# An antibody Fv against a DUF2188 protein

The target was a DUF2188 domain-containing protein from Phenylobacterium, possibly one domain of a longer chain. The binder was an antibody Fv.

Target sequence: MRTIEIVPAEGGWMVRSDAVENDLFFKSGASAESAAIRLAQGLADAGEHSDVQIYLRDGSLARRFTVPSIKRLEDVMALEMA

Starting Fv: VH: QVQLQESGPGLVKPSETLSLTCTVSGGSVSSSNYFWGWIRQPPGKGLEWIGSIYNGRTTYYNPSLKSRVTISVDTSKNQFSLKMNSMTAADTAVYYCARSPALTVEDSGRVVMTPFSYWGQGTLVTVSS VL: QSALTQPPSVSGAPGQRVAISCTGSSANIGAGPYVHWYQQLPRTAPKLLIYGNKGRASGVPDRFSGSQSGTSASLVITGLQPEDEADYFCQSLDVSLNAAVFGTGTKVTVL

Backbone model:
């Protein structure tokens, strides 16, 4: 499972993840959230679940949700038996 | 290739606690792609699922055993463990650890167990005075 | 949690067909979860044989087949071989509990 965090930064918001080499800066929380969802969907298409965590400016956790990689049993078992 | 190996005592006294450990190689016990389960088989009898742990933290237990079972993970040793309190002669069995791939159900996003694809060799636990 | 019901034993001569039933309820097989099958040779761990009602695990010959209908499932072995003598278990899921449920087991004897 990959972690994607949206954290406050000076003048905006930062998207952080172990799936990207560099932190991504955004001026608005809406843009940061859209980018985090696009990253999570890209990871899901590649077979990885993502845990998205969104923080408030005071450092508290505002929202947390999972973007799943949805697979059929046949596909899961093909990888398992490979 | 993933391999699982049970370890622990082969003899437990009545009323005492069973403690078993499963050592995993070739995979990670904290992966969100798998459930890690304990299944037992009394001699000459069938298989009984005891419980499973998902993502290193979410546990599911057989309702008939839930009150006396705890499953946990030690990520630093890549192990998961079973504790079962108040052992009786009826708990004498071969105990297996096993791995089940996780499946995310398309409509709900719920994560469920699938078949147990890899099993340990099993360890006999006898409950006797 | 009730086990899935299987016949205690079935038998057949080499080359013949045997069928093993697995009967559950609306709480498990009837609610839509897949049925899986395991082969257990004497003094060994169970080995996955059939997954998802009908998928064969790696290395399982096509003389093993599975099916599911309503609250029941079936494993069929055609062209029975001496090495097929083993115990066979079905397994499903209680959906509401996310709890694995095994069948009572069937001994297959090759005559």
């Amino acid at each position: 499972m990959r972690t994607i965090e949206i954290v406050p930064a000076e003048g905006g918001w930062m998207v952080r993840s172990d799936a990207v080499e560099n932190d991504l800066f955004f001026k608005s929380g809406a843009s940061a959230e859209s980018a985090a969802i696009r990253l999570a969907q890209g990871l899901a298409d590649a077979g990885e679940h993502s845990d998205v965590q969104i923080y408030l400016r005071d450092g508290s956790l505002a929202r947390r949700f999972t973007v799943p990689s949805i697979k059929r049993l046949e596909d899961v078992m093909a990888l398992e038996m490979a | 290739q993933v391999q699982l190996q049970e370890s622990g005592p082969g003899l437990v006294k009545p009323s005492e606690t069973l403690s078993l450990t499963c050592t995993v190689s070739g995979g990670s016990v904290s992966s969100s792609n798998y459930f890690w389960g304990w299944i037992r088989q009394p001699p000459g009898k069938g298989l009984e699922w005891i419980g499973s742990i998902y993502n290193g933290r979410t546990t599911y237990y057989n309702p008939s055993l839930k009150s006396r079972v705890t499953i946990s993970v030690d990520t630093s040793k890549n192990q998961f463990s079973l504790k079962m309190n108040s052992m009786t002669a009826a708990d004498t069995a071969v105990y297996y650890c096993a791995r089940s791939p996780a499946l995310t159900v398309e409509d709900s996003g719920r994560v469920v167990m699938t078949p147990f694809s890899y099993w340990g060799q099993g360890t006999l636990v006898t409950v006797s005075s | 949690q009730s086990a899935l019901t299987q016949p205690p034993s079935v038998s057949g001569a080499p080359g013949q067909r045997v069928a093993i039933s697995c009967t559950g309820s609306s709480a498990n097989i009837g609610a839509g979860p897949y049925v899986h099958w395991y082969q257990q040779l004497p003094r060994t761990a169970p080995k996955l044989l059939i997954y998802g009602n009908k998928g064969r695990a790696s290395g399982v010959p096509d003389r093993f087949s599975g099916s599911q209908s309503g609250t029941s499932a079936s494993l069929v072995i055609t062209g029975l071989q001496p090495e097929d003598e083993a115990d066979y278990f079905c397994q499903s899921l209680d959906v509401s509990l996310n709890a694995a449920v095994f069948g009572t087991g069937t001994k297959v004897t090759v005559l």

The site spanned helices, strands and loops, mostly in the target's C-terminal half, and mixed hydrophobic with charged side chains. Binder residues carry the prefix H: (heavy) or L: (light) and are numbered sequentially along each chain, while target residues have no prefix.

All structures and changes in binding described here were computed, and none was observed experimentally. The starting Fv, which the model could not place confidently on the target, served as the first lead.

## Round 1: H:Ser117

Threonine in place of H:Ser117, in CDR-H3, was predicted to be harmless. The mutation kept a hydroxyl and added a methyl group, but neither version had a reliable pose in which to judge contacts. The current lead stayed.

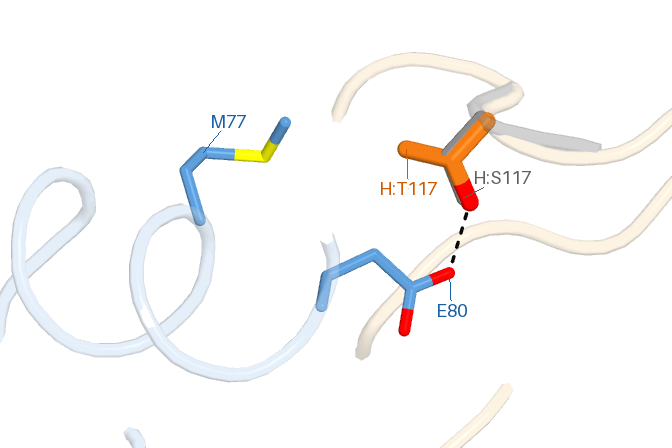
Threonine in place of H:Ser117 near Met77 and Glu80, with the old side chain gray, the new one orange and target residues blue, as in all close-ups. Each close-up shows one of several predicted models, with close polar atoms joined by dashes; the discussion ignores those that don't recur across predictions.

## Round 2: H:Arg99

Leucine in place of H:Arg99 ranked worse and was dropped. It removed a positive charge from the base of CDR-H3, but with both poses uncertain, no contact could account for the decline.

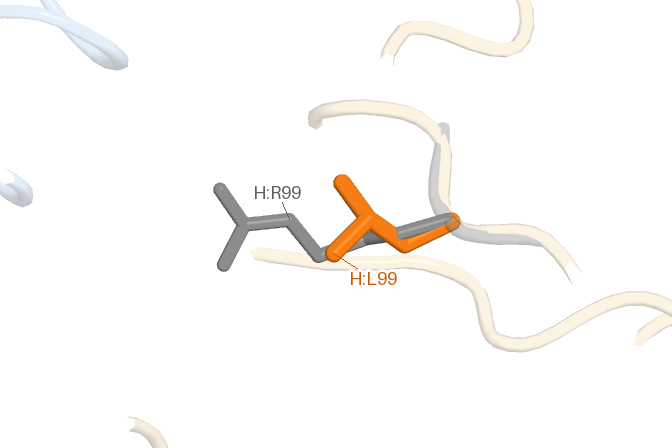
Leucine in place of H:Arg99, with no target residue close enough to draw.

## Round 3: H:Pro101, H:Leu103 and L:Ser58

Aspartate in place of H:Pro101, arginine in place of H:Leu103 and valine in place of L:Ser58 were together expected to hurt. Two nonpolar CDR-H3 residues became charged, and CDR-L2 lost a hydroxyl. The placement remained unresolved, leaving the cause unknown, and the set was discarded.

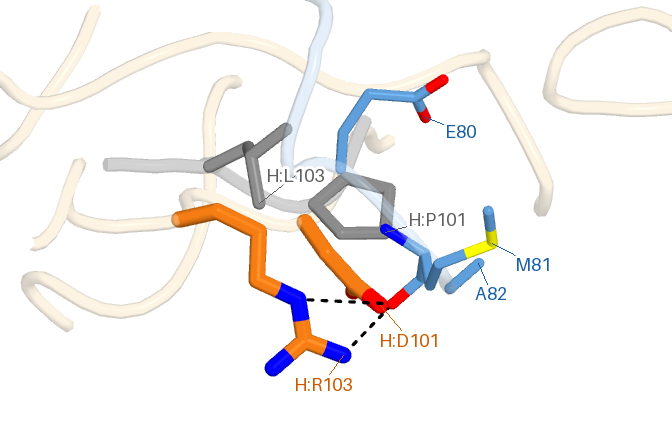
Arginine at H:103 and aspartate at H:101, with Glu80, Met81 and Ala82.

## Round 4: H:Arg110

Leucine in place of H:Arg110, in CDR-H3, was predicted to stabilize the complex greatly. A confident pose emerged, and the variant became the current lead.

The leucine itself only grazed Thr66, too little to explain the gain. Removing the charge may have mattered more, since Thr66 shares a strand with Arg63 and Arg64, which could repel another arginine.

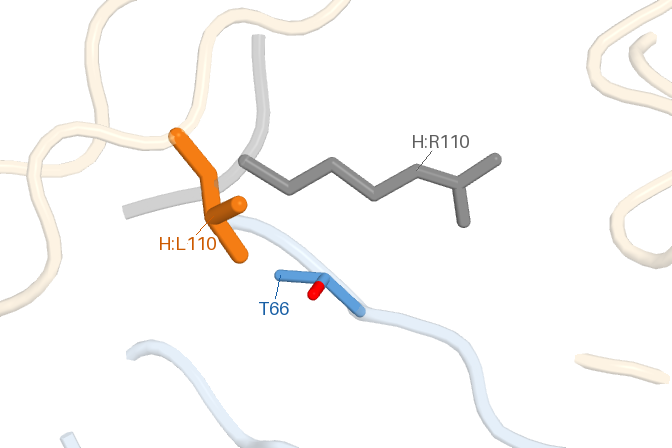
Leucine in place of H:Arg110, beside Thr66.

## Round 5: H:Ser117

Threonine in place of H:Ser117, now on the new lead, ranked about the same. Both residues hydrogen-bonded to Glu80 and packed against it. Threonine also reached Met77, but H:Pro101 lost its contact there, so the exchange may have been even. Serine was retained.

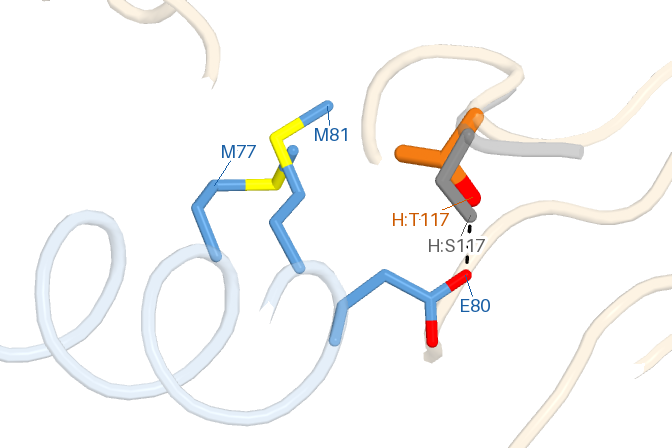
Threonine in place of H:Ser117, with Met77, Glu80 and Met81.

## Round 6: H:Arg99, H:Pro101 and H:Leu103

Lysine in place of H:Arg99, arginine in place of H:Pro101 and tyrosine in place of H:Leu103 were predicted to destabilize the complex severely. The pose became unreliable, and the current lead stood.

In that lead, H:Arg99 formed a salt bridge with Glu80, H:Pro101 lay against Val76, Met77 and Glu80, and H:Leu103 rested on Pro68, Arg72 and Leu73. Larger, more polar residues plausibly fitted this helical face badly, though no single mutation could be blamed.

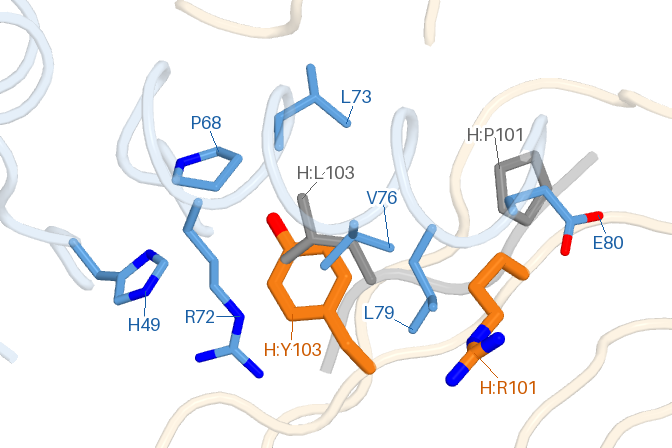
Tyrosine at H:103 and arginine at H:101, with target residues including Pro68, Arg72, Leu73, Val76 and Glu80.

## Round 7: H:Arg99

Glycine in place of H:Arg99 ranked far worse and was rejected. The salt bridge to Glu80 disappeared with the side chain, and the model no longer settled on a pose. Glycine left nothing to engage the carboxylate and may also have loosened the base of the loop.

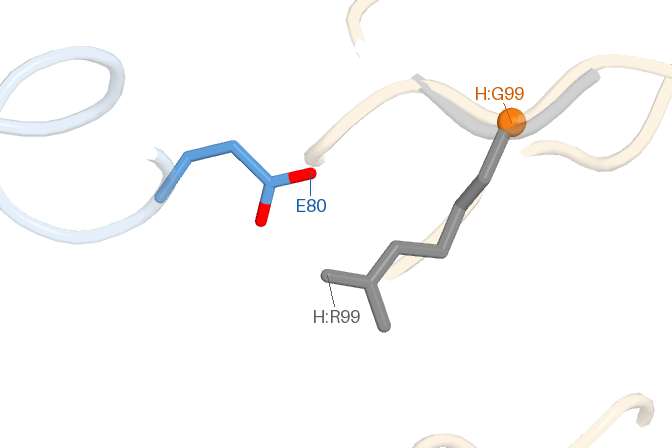
Glycine in place of H:Arg99, with Glu80.

## Round 8: L:Gly52

Leucine in place of L:Gly52, in CDR-L2, left the ranking essentially unchanged. Glycine had only brushed Ile70 and Leu73, whereas leucine packed against Leu73, Glu74 and Met77.

Other contacts were reshuffled. Among the gains, L:Ser58 hydrogen-bonded to the Met81 backbone, while H:Tyr118 lost its bond to the Glu80 backbone and H:Thr114 moved from Leu73 to Met77. Gains and losses apparently cancelled, and glycine stayed.

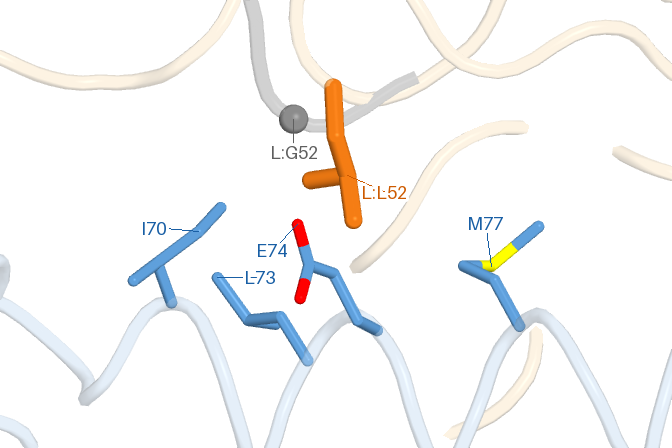
Leucine in place of L:Gly52, with Ile70, Leu73, Glu74 and Met77.

## Round 9: H:Pro115, H:Ser117 and L:Gly30

Tryptophan in place of H:Pro115, histidine in place of H:Ser117 and valine in place of L:Gly30 were jointly predicted to be very harmful. No dependable pose remained, and none was kept.

The proline had packed on Met77, the serine had hydrogen-bonded to Glu80, and the glycine, in CDR-L1, had skimmed Ile37. All three replacements were larger, so crowding was a reasonable but unproven explanation.

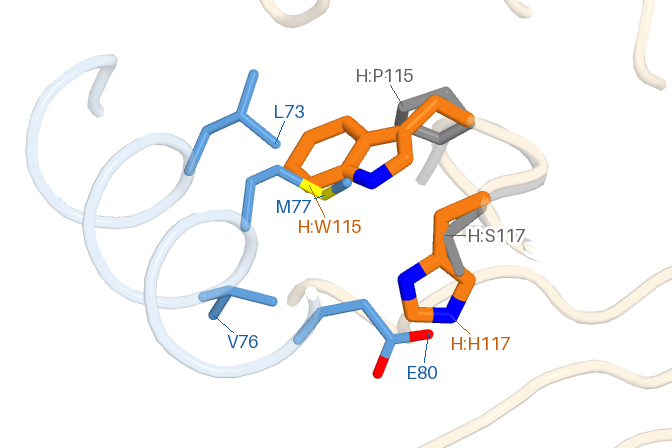
Tryptophan at H:115 and histidine at H:117, with Leu73, Val76, Met77 and Glu80.

## Round 10: H:Glu106

Aspartate in place of H:Glu106, in CDR-H3, was inferior by the score. Glutamate had formed a salt bridge with Arg72, but aspartate made only glancing contact with Pro68 and Ile70. The pose shifted, and despite new contacts with Lys71 and Met81, CDR-H3 lost packing on His49, Pro68 and Met77. One methylene shorter, aspartate probably lacked the reach, so glutamate remained.

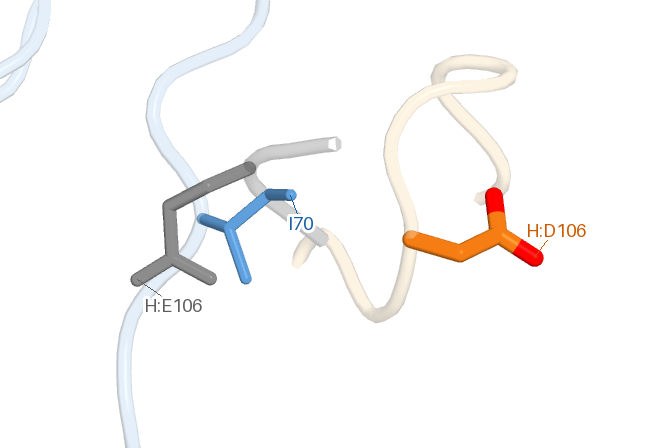
Aspartate in place of H:Glu106, near Ile70.

## Round 11: H:Arg57, L:Gly32 and L:Tyr34

Glutamate in place of H:Arg57, isoleucine in place of L:Gly32 and glutamine in place of L:Tyr34 together ranked better, giving a new lead.

In CDR-L1, glycine had hovered at Ile37, Gln41 and Val67, while isoleucine packed on Phe65, a natural partner for a branched hydrocarbon. Glutamine preserved tyrosine's packing on Pro68, Ile70 and Leu73 and its hydrogen bond to the Pro68 backbone, but lost the one to the Ile70 backbone. Neither residue at H:57, in CDR-H2, touched the target steadily. Packing also appeared on Gln41, Arg63 and Met81. Credit could not be divided among the mutations.

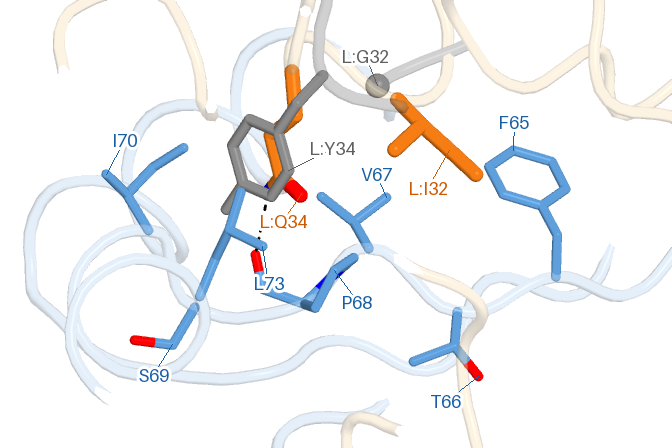
Glutamine at L:34 and isoleucine at L:32, with target residues including Phe65, Pro68, Ile70 and Leu73.

## Round 12: L:Val95

Tryptophan in place of L:Val95, in CDR-L3, was expected to hurt. Valine had packed on Arg63 and Phe65, but tryptophan kept only Phe65. Although some contacts formed elsewhere, L:Ile32 lost Phe65 and H:Val112 lost Thr66. The large ring may have displaced its neighbours from the strand, and it was not adopted.

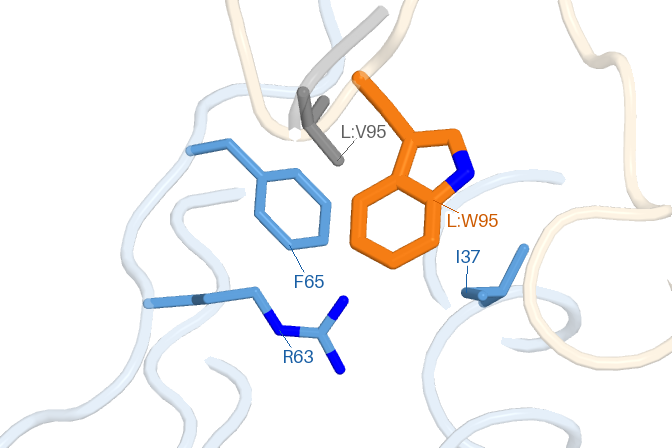
Tryptophan in place of L:Val95, with Ile37, Arg63 and Phe65.

## Round 13: H:Arg99, H:Leu110 and L:Ser26

Tyrosine in place of H:Arg99, methionine in place of H:Leu110 and valine in place of L:Ser26 were predicted to be harmless as a group. The current lead was unchanged.

Tyrosine gave up the salt bridge and hardly touched Glu80, but H:Tyr34 now hydrogen-bonded to that residue and packed against it, perhaps compensating. Methionine packed on Thr66, which leucine had only grazed, while H:Val112 lost that contact. Valine, in CDR-L1, lost serine's faint touch on Ile37. The salt bridge was thus dispensable in this combination.

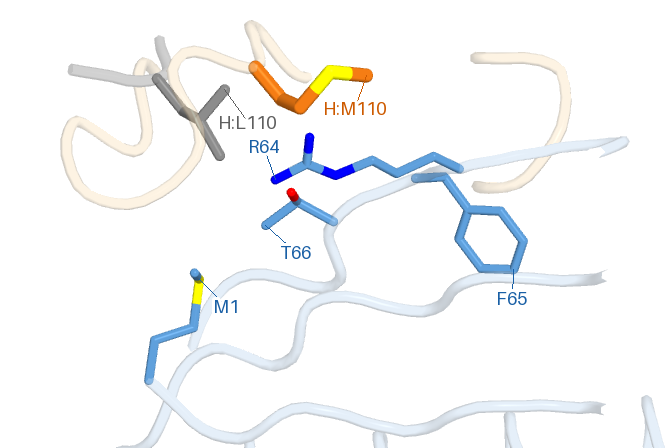
Methionine in place of H:Leu110, with Met1, Arg64, Phe65 and Thr66.

## Round 14: H:Leu103, H:Ser108 and L:Ser96

Threonine in place of H:Leu103, proline in place of H:Ser108 and arginine in place of L:Ser96 were far inferior by the score and were abandoned.

Threonine kept Leu73 and reached Val76, but lost leucine's packing on Pro68 and Arg72. The serines had lightly touched Met1 and Arg63, respectively, and their replacements made no steady contact. CDR-L1 also lost packing on Phe65 and Pro68. A shortened side chain, a stiffened loop or a positive charge near Arg63 could each have contributed.

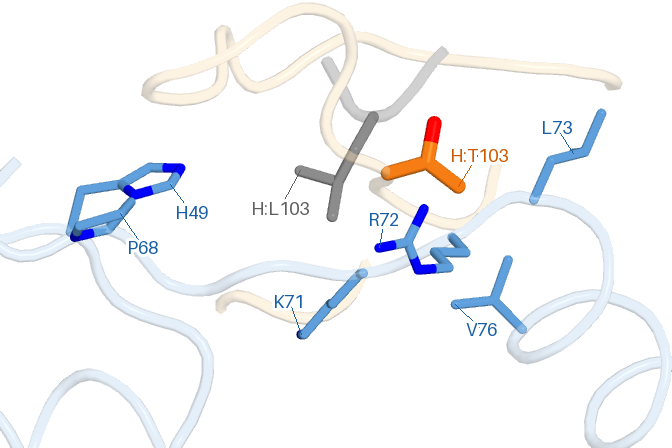
Threonine in place of H:Leu103, with target residues including Pro68, Arg72, Leu73 and Val76.

## Round 15: L:Gly30

Valine in place of L:Gly30 was predicted to destabilize the complex. Glycine had lain lightly against Ile37 and Gln41, whereas valine just reached Glu33. Neighbouring residues found new contacts with Ile37 and Gln41, but L:Ile32 left Phe65 and H:Val112 left Thr66. The branched side chain seemed to reposition CDR-L1 at the expense of strand packing, so glycine was kept.

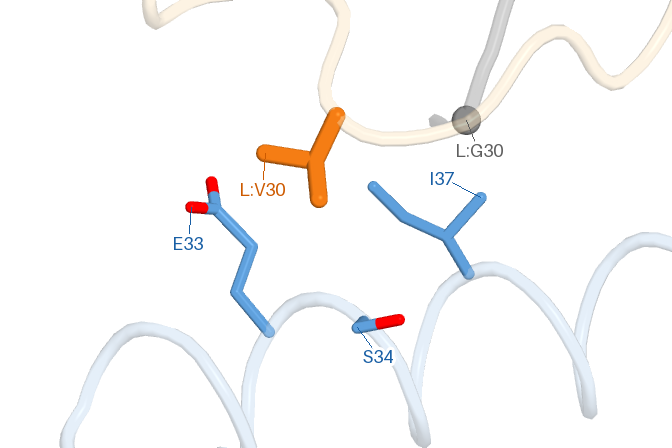
Valine in place of L:Gly30, with Glu33, Ser34 and Ile37.

## Round 16: H:Leu103, L:Gly30 and L:Gln34

Phenylalanine in place of H:Leu103, aspartate in place of L:Gly30 and glycine in place of L:Gln34 ranked far worse. The model lost confidence in the pose, and the current lead held.

Both H:Leu103 and L:Gln34 had covered Pro68 and Leu73, and the glutamine had also bonded to the Pro68 backbone. Altering that patch from both sides may have been decisive, although the new charge near Ile37 could also have mattered.

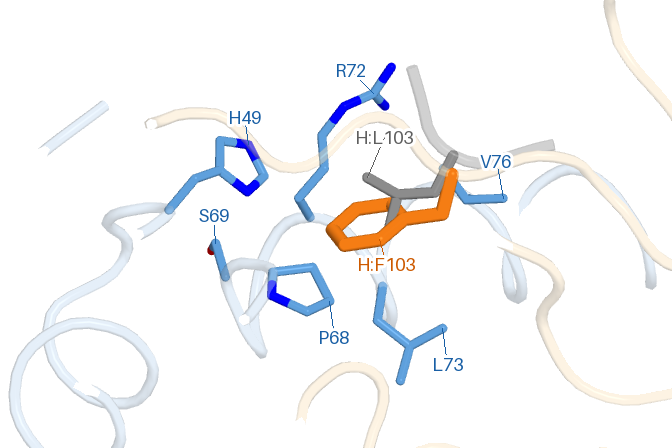
Phenylalanine in place of H:Leu103, with target residues including Pro68, Arg72 and Leu73.

## Round 17: L:Gln34

Tyrosine in place of L:Gln34, a return to the starting residue, was predicted to be helpful and was carried forward. Packing on Pro68, Ile70 and Leu73 persisted, and the hydrogen bond to the Ile70 backbone rejoined the one to Pro68. Contacts around Glu74, Met77 and Met81 rearranged.

Tyrosine probably suited this spot by combining a broad ring with a hydroxyl. The gain in round 11 therefore seemed to have come from one or both of the other mutations, despite the glutamine.

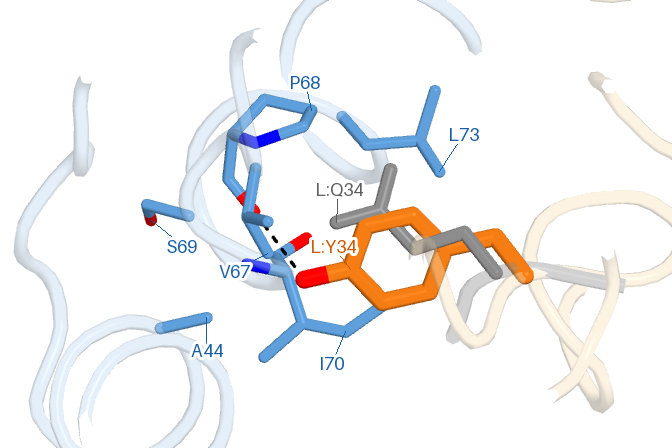
Tyrosine in place of L:Gln34, with target residues including Pro68, Ile70 and Leu73.

## What the target wants from a binder

The best design came from round 17 and ranked far better than the start, with a confidently predicted interface. It carried glutamate in place of H:Arg57, leucine in place of H:Arg110 and isoleucine in place of L:Gly32.

Final Fv: VH: QVQLQESGPGLVKPSETLSLTCTVSGGSVSSSNYFWGWIRQPPGKGLEWIGSIYNGETTYYNPSLKSRVTISVDTSKNQFSLKMNSMTAADTAVYYCARSPALTVEDSGLVVMTPFSYWGQGTLVTVSS VL: QSALTQPPSVSGAPGQRVAISCTGSSANIGAIPYVHWYQQLPRTAPKLLIYGNKGRASGVPDRFSGSQSGTSASLVITGLQPEDEADYFCQSLDVSLNAAVFGTGTKVTVL

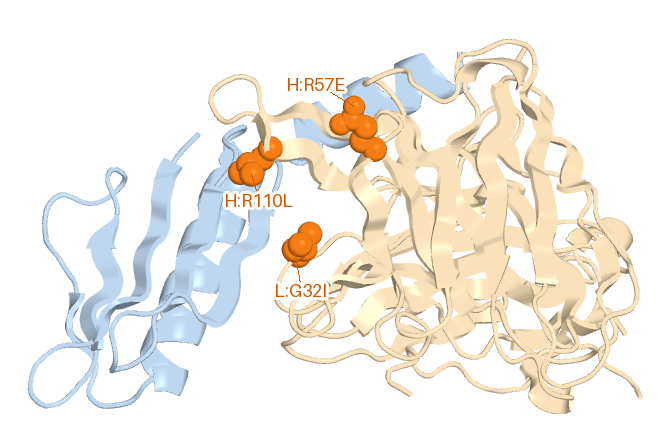
The final complex, with the target pale blue, the binder pale orange and side chains that differ from the start as orange spheres.

The predictions favored nonpolar cover for Pro68, Leu73, Val76 and Met77, supplied by H:Pro101, H:Leu103 and H:Pro115, with L:Tyr34 adding both packing and backbone hydrogen bonds. Glu80 was served by H:Arg99, a small hydroxyl residue at H:117 and H:Tyr118. Near Arg72, glutamate outranked aspartate at H:106, although the final model showed a hydrogen bond from H:Thr104 rather than that salt bridge.

Along the strand bearing Phe65 and Thr66, the predictions favored moderately sized hydrophobic residues at L:32, L:95, H:110 and H:112. Glycine suited L:30, whose backbone finally hydrogen-bonded to Gln41.

They disfavored arginine at H:110, glycine at H:99, valine at L:30 and tryptophan at L:95. Every combination that replaced H:Leu103, H:Pro101 or H:Pro115 also ranked worse, though none of those positions was tested alone.